# Fitting a nanobody to the loops of a DUF4280 protein

How does a binder grip loops rich in glycine and proline? Such a surface offers mostly backbone and nonpolar patches, with few charges to pair. That is the problem at this site on a DUF4280 domain-containing protein from Bacillales. All structures and binding outcomes here are computed predictions, not measurements.

Target sequence: MMLALLQVLAMGLFSPEYSYVVRGATLKCSQGTDPGILNLPWCHGVYSLDKPVMNVADHVPGVNIGCFGFCKAAGGDVCVPQTFSKWTDGKHDVLIDNEHALLSRSQLVCNRSGIITIEKDGQD

Starting nanobody: QVQLQESGGGLVQPGGSLRLSCAASGTTIRPYNMGWYRQAPGKERELVASIFTLGRTYYAESVEGRFTISRDNVKNTLYLQMNSLKPEDTAMYYCRDYSHDSWGQGTQVTVSS

Folding the sequences together gives this model.
Amino acid sequence: MMLALLQVLAMGLFSPEYSYVVRGATLKCSQGTDPGILNLPWCHGVYSLDKPVMNVADHVPGVNIGCFGFCKAAGGDVCVPQTFSKWTDGKHDVLIDNEHALLSRSQLVCNRSGIITIEKDGQD
Amino acid sequence: QVQLQESGGGLVQPGGSLRLSCAASGTTIRPYNMGWYRQAPGKERELVASIFTLGRTYYAESVEGRFTISRDNVKNTLYLQMNSLKPEDTAMYYCRDYSHDSWGQGTQVTVSS
Repeated sequence: MMLALLQVLAMGLFSPEYSYVVRGATLKCSQGTDPGILNLPWCHGVYSLDKPVMNVADHVPGVNIGCFGFCKAAGGDVCVPQTFSKWTDGKHDVLIDNEHALLSRSQLVCNRSGIITIEKDGQD
Repeated sequence: QVQLQESGGGLVQPGGSLRLSCAASGTTIRPYNMGWYRQAPGKERELVASIFTLGRTYYAESVEGRFTISRDNVKNTLYLQMNSLKPEDTAMYYCRDYSHDSWGQGTQVTVSS
């Protein structure tokens, strides 16, 4: 379901426990040395102030999820993300491209034992 | 889906300089997290330098102060400026994209008098 721009903006501004996440969000991995940036080469057709809104399927290594520097769980080797499952805890009653909308509360598991969290939702 | 193509290798005298290039291409390109590796004959491939999402760089101790990694986001090209080259720098040099876990084919650097 596509939300009106004002509705998406208002929901993000007035929901202090979580917000919608857009392309450019800052990510943190519990095992990484560096922040990551959430990417979307295309869009799902929903925008918040000209930024594409993300969904829980946006977890694909090399497309949505990049390197977090060096990885403690890999003995200090370079991070090669192993994020093969969807983000958790999306907005269950909002679908973007048939997937739950991604929220700032959502977490992503890396098979190398990292937990990826959203540090900044990208909406400023 | 990311294709990496290295260039700029060659034969150079000790003390000389070379600049390696790695052009990234493909249908969807976000090559923000990249590095250079090298492999000398009979040795394991080793990390030489990395550049990460926000521009933070890392250098192996053996090359720090002599090599400089940089990235041109408009051209989607990674560079390695190699100065004060030593015979010990002789190796096949590879470009790697960390997020896609992709490697280039390599370019040979030979430092010999």

Numbering is sequential along each chain, with no antibody scheme. Target residues are always marked as such; the rest are the nanobody's.

Initially, CDR1 meets target P41 and C67, CDR2 reaches target D34, P35, I37, C67, G69 and F70, and CDR3 lies against target G62, C67, V78 and V80. Each variant is built from, and compared with, the best design so far, called the incumbent.

## CDR1 and the edge of the site

What does R30V do in CDR1? Predicted affinity is about the same, so the starting design remains the incumbent. R30 has no steady target contact, and valine only grazes target N39. Elsewhere, L54 loses its contact with target P35.

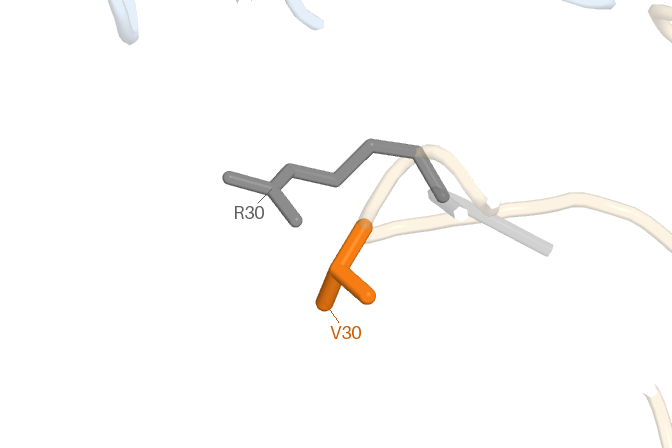
R30V, with the old binder laid onto the new pose, the old side chain gray and the new orange; target residues, blue in close-ups, are too distant to be drawn here. In every panel, a dashed line is a polar contact in that particular model; the text follows the consensus of the predictions, so the two can differ.

## CDR3 and the neighbouring CDR2 surface

How does S50A/Y58F/Y98W fare? It is predicted to bind far worse. In the incumbent, S50 brushes target V78, Y58 rests on target F70, and Y98 lies against target C67 and V78. The variant cannot be placed reliably, so its contacts cannot show which substitution is responsible.

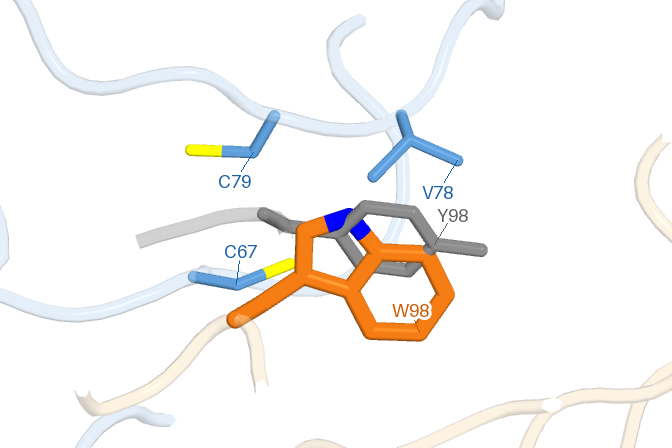
Y98W, shown with target C67, V78 and C79.

What happens with adjacent leucines, Y98L/S99L? Predicted affinity decreases sharply. L98 keeps target V78 but loses target C67. S99 hydrogen-bonds to the backbone of target G62 and C67, whereas L99 simply presses against target G62 and G66. Either loss could matter.

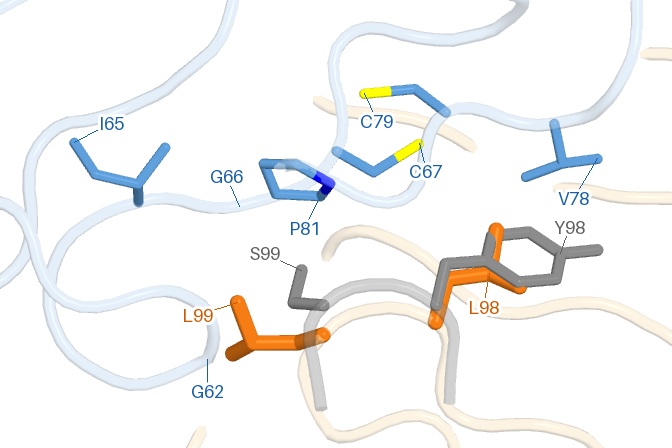
Y98L/S99L, with target G62, G66, C67 and V78 among the residues drawn.

And S99L alone? This variant is also predicted to bind far worse, even with Y98 intact. The same hydrogen bonds give way to contact with target G62 and G66. Leucine lacks serine's hydroxyl, and its bulk probably keeps the two backbones apart.

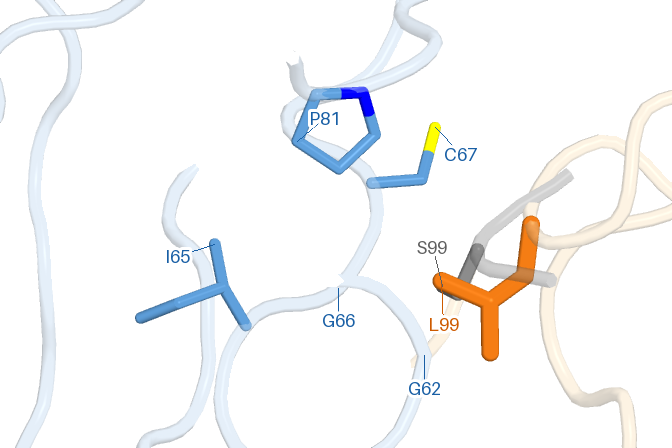
S99L beside target G62, I65, G66, C67 and P81.

What follows from H100R, one position along? Predicted affinity increases, and this variant becomes the incumbent. Histidine and arginine both touch target G62 and hydrogen-bond to its backbone, so the contacts do not explain the gain. Arginine's longer, more flexible side chain may fit more comfortably.

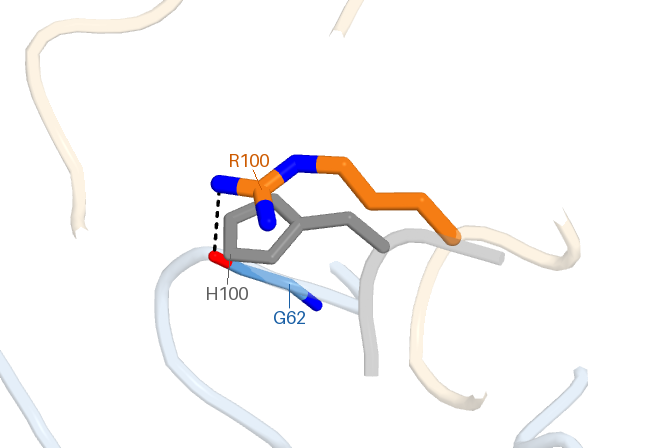
H100R next to target G62.

## CDR1 and CDR2 along the target's loops

How does T28I/R30I compare? It is predicted to bind better, and both isoleucines are carried forward. In the incumbent's model, neither T28 nor R30 holds a steady contact. Now I28 meets target P41 and I30 meets target G62. Added nonpolar contact plausibly helps, though the two contributions cannot be separated.

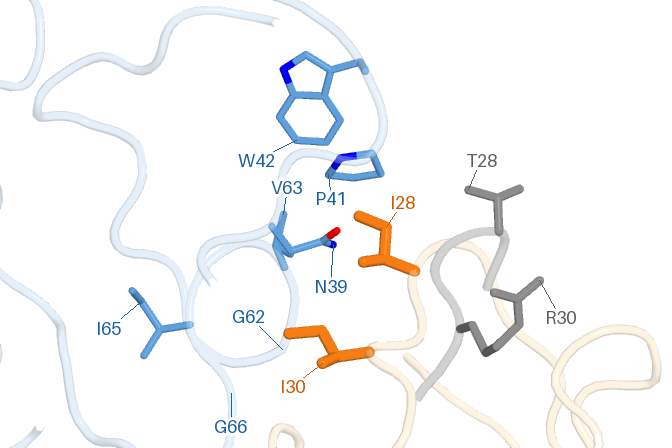
T28I/R30I near target P41, W42, G62 and V63, with the old binder laid onto the new pose.

What is the effect of F52L in CDR2? The variant is predicted to bind worse. In the incumbent, F52 spans target D34, C67, G69 and F70, while leucine retains only the last two. T53 also loses target I37. A broad, flat ring seems to cover this stretch better than a branched chain.

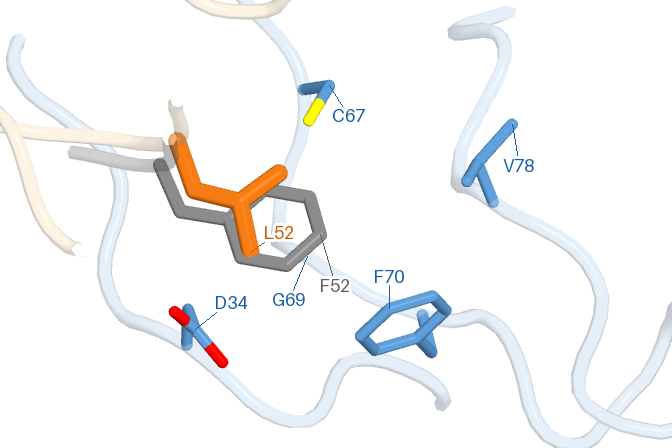
F52L with target D34, C67, G69, F70 and V78.

Does a ring in CDR1, I30F, change the prediction? Predicted affinity is essentially unchanged, and I30 stays. Isoleucine touches target G62; phenylalanine reaches target N39 and the whole run from G62 to G66. F52 also gains target V78, and S99 forms a backbone hydrogen bond with target G62. A wider footprint need not mean better predicted binding.

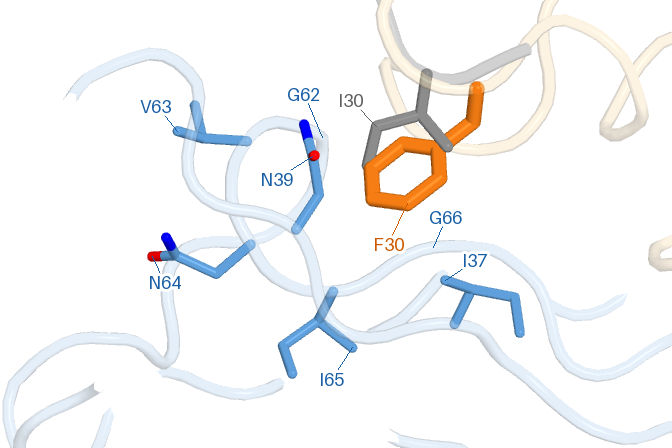
I30F with target I37, N39 and the stretch from G62 to G66.

## Around target C67 and its flanks

What comes of I28E/Y98V? A large decrease in predicted affinity follows. E28 still meets target P41, and V98 still meets target C67 and V78, so the contacts leave the result unexplained. A charge beside proline may be costly, or valine may fill tyrosine's space poorly.

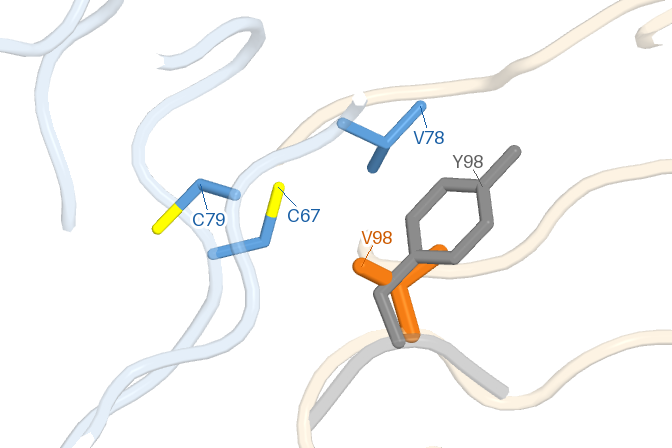
Y98V beside target C67, V78 and C79.

How does the nanobody respond to F52L/Y98M? It is predicted to bind far worse, and no dependable bound arrangement emerges. Both of the replaced rings lie against target C67 in the incumbent. Since F52L alone costs less, Y98M probably adds to the damage.

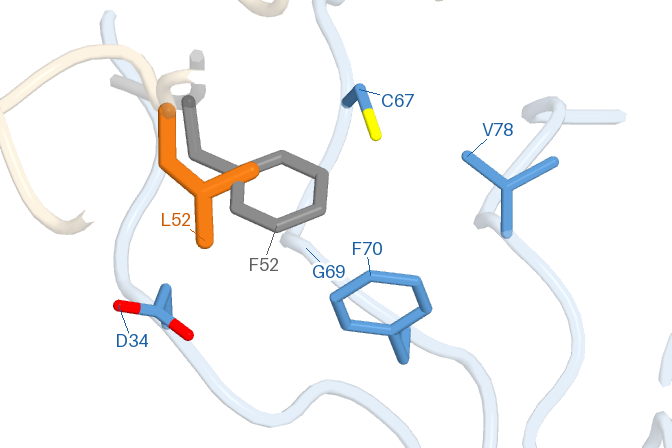
F52L, drawn with target D34, C67, G69, F70 and V78.

What about proline, in F52P? Predicted affinity decreases steeply. The variant has no trustworthy placement to compare with phenylalanine's contacts at target D34, C67, G69 and F70. Proline removes the aromatic surface and constrains the backbone, which may distort CDR2.

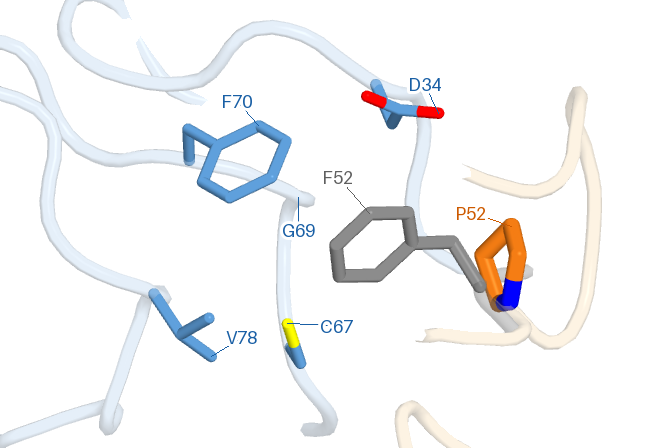
F52P laid onto the earlier design's pose, with target D34, C67, G69, F70 and V78.

Where does I29S/T53S/S99A, a substitution in each CDR, lead? The variant is predicted to bind better and becomes the incumbent. Position 29 makes no steady contact before or after. T53 touches target P35, G36 and I37 and hydrogen-bonds to the backbone of target P35; S53 keeps target G36 and bonds to the backbone of target C67 instead. S99 only skims the target in the outgoing incumbent, whereas A99 settles against target G66 and P81. Smaller side chains may allow a closer fit, but no single substitution can take the credit.

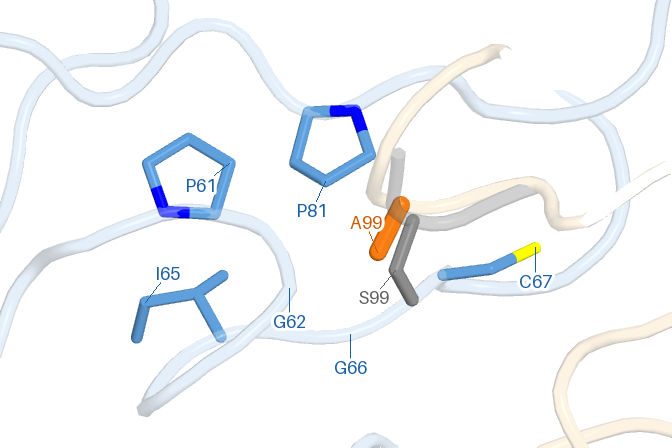
S99A among target P61, G62, I65, G66, C67 and P81.

## CDR3 and its partners across the interface

What does Y98M/D101I do? Predicted affinity decreases greatly. M98 keeps tyrosine's partners, target C67 and V78, but I101 loses aspartate's contact with target V80. Elsewhere, I30 lets go of target G62, V63 and I65, while Y32 gains target I37 and F52 gains target D34. These distant changes suggest that the whole nanobody shifts.

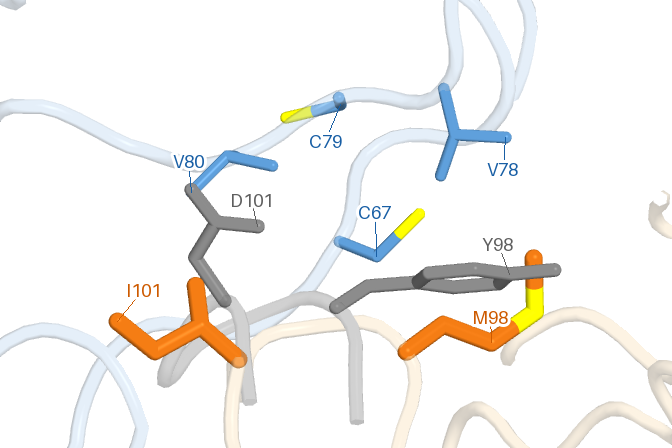
Y98M/D101I with target C67, V78, C79 and V80.

How does F52I/Y98W/D101L turn out? It is predicted to bind far worse. The incumbent's residues at these positions together cover target C67, G69, F70, V78 and V80. Their replacements are all hydrophobic, yet the variant finds no reliable position on the target, and the cause cannot be narrowed to one substitution.

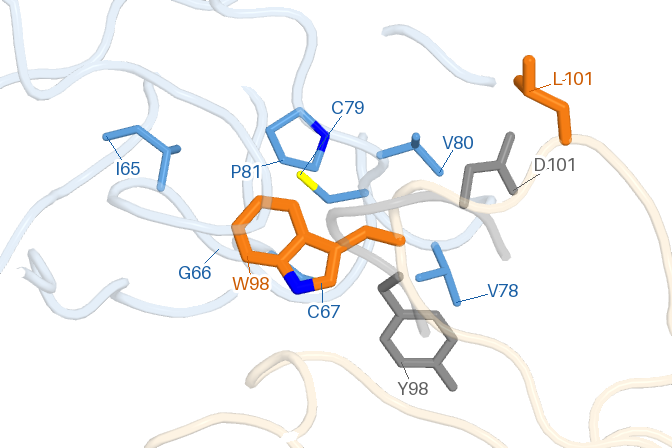
Y98W/D101L laid onto the earlier design's pose, near target C67, V78, V80 and P81.

What happens with a pair of tyrosines, I28Y/A99Y? Predicted binding is far worse. I28 rests on target P41 and W42, but Y28 merely brushes target N39. Y99 keeps target G66, trades target P81 for target G62 and V63, and hydrogen-bonds to the latter's backbone. I30 loses target G62, V63 and I65, perhaps crowded out by Y99. New contacts from F52 to target D34 and from S53 to the backbone of target P35 do not compensate.

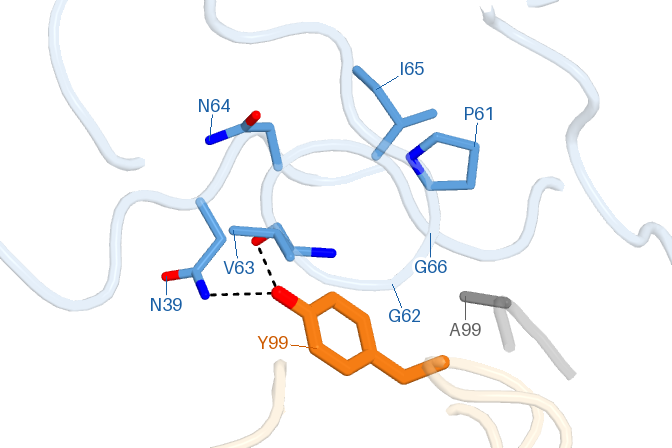
A99Y with target N39 and the stretch from P61 to G66.

How do the conservative substitutions L54I/Y98F/D101E compare? Together they decrease predicted affinity. I54 retains target I37 but loses target P35. F98 still meets target C67 and V78, and E101 still meets target V80. The lost proline contact may matter, though the missing hydroxyl or the longer acid could too.

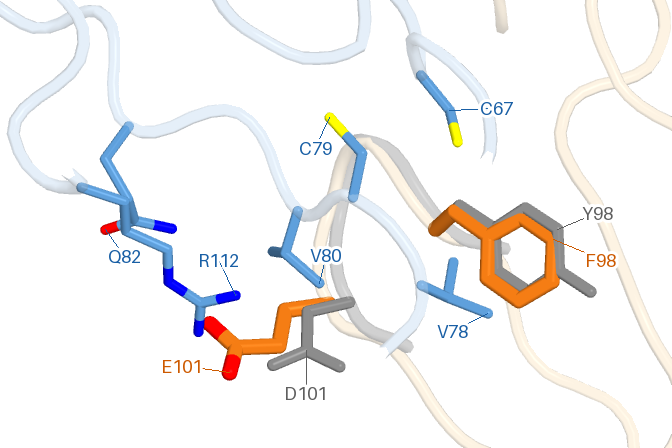
Y98F/D101E with target C67, V78, C79, V80, Q82 and R112.

## The interface as a whole

The best design carries T28I/I29S/R30I/T53S/S99A/H100R. It is predicted to bind far better than the starting nanobody, and its interface is modelled with confidence.

Final sequence: QVQLQESGGGLVQPGGSLRLSCAASGTISIPYNMGWYRQAPGKERELVASIFSLGRTYYAESVEGRFTISRDNVKNTLYLQMNSLKPEDTAMYYCRDYARDSWGQGTQVTVSS

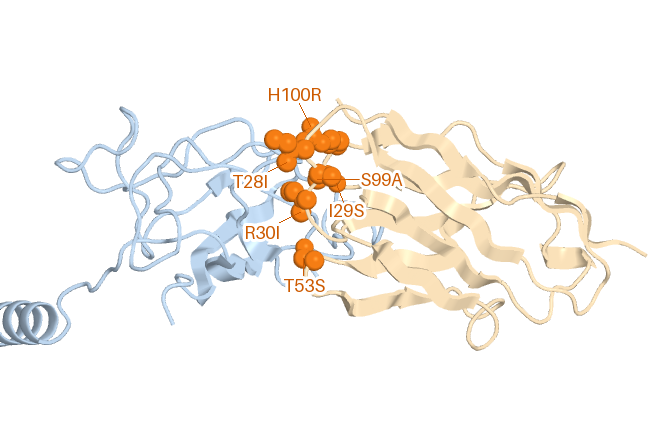
The final complex, with the target pale blue, the nanobody pale orange and side chains that differ from the start as orange spheres.

The predictions favor an aromatic centre: F52 across target C67, G69 and F70, and Y98 against target C67 and V78, with L47 and Y58 also covering target F70. Single substitutions support F52 directly. Every variant replacing Y98 is predicted to bind worse, but each carries other substitutions too.

Near the target's backbone, they favor small side chains and hydrogen bonding. A99 fits against target G66 and P81, N33 and S53 bond to the backbone of target C67, and R100 bonds to that of target G62. Around these, nonpolar side chains suit the flanks: I28 at target P41 and W42, I30 along the loop beginning at target G62, and L54 at target P35 and I37. R56 keeps a salt bridge to target D34, though its contribution is untested.

The predictions argue against leucine or proline at position 52 and against bulk at 99. Less directly, they favor keeping I28, Y98 and D101, which rests on target V80. Extra contact alone earns no preference, since phenylalanine at 30 touches more of the target than isoleucine with no gain in predicted affinity.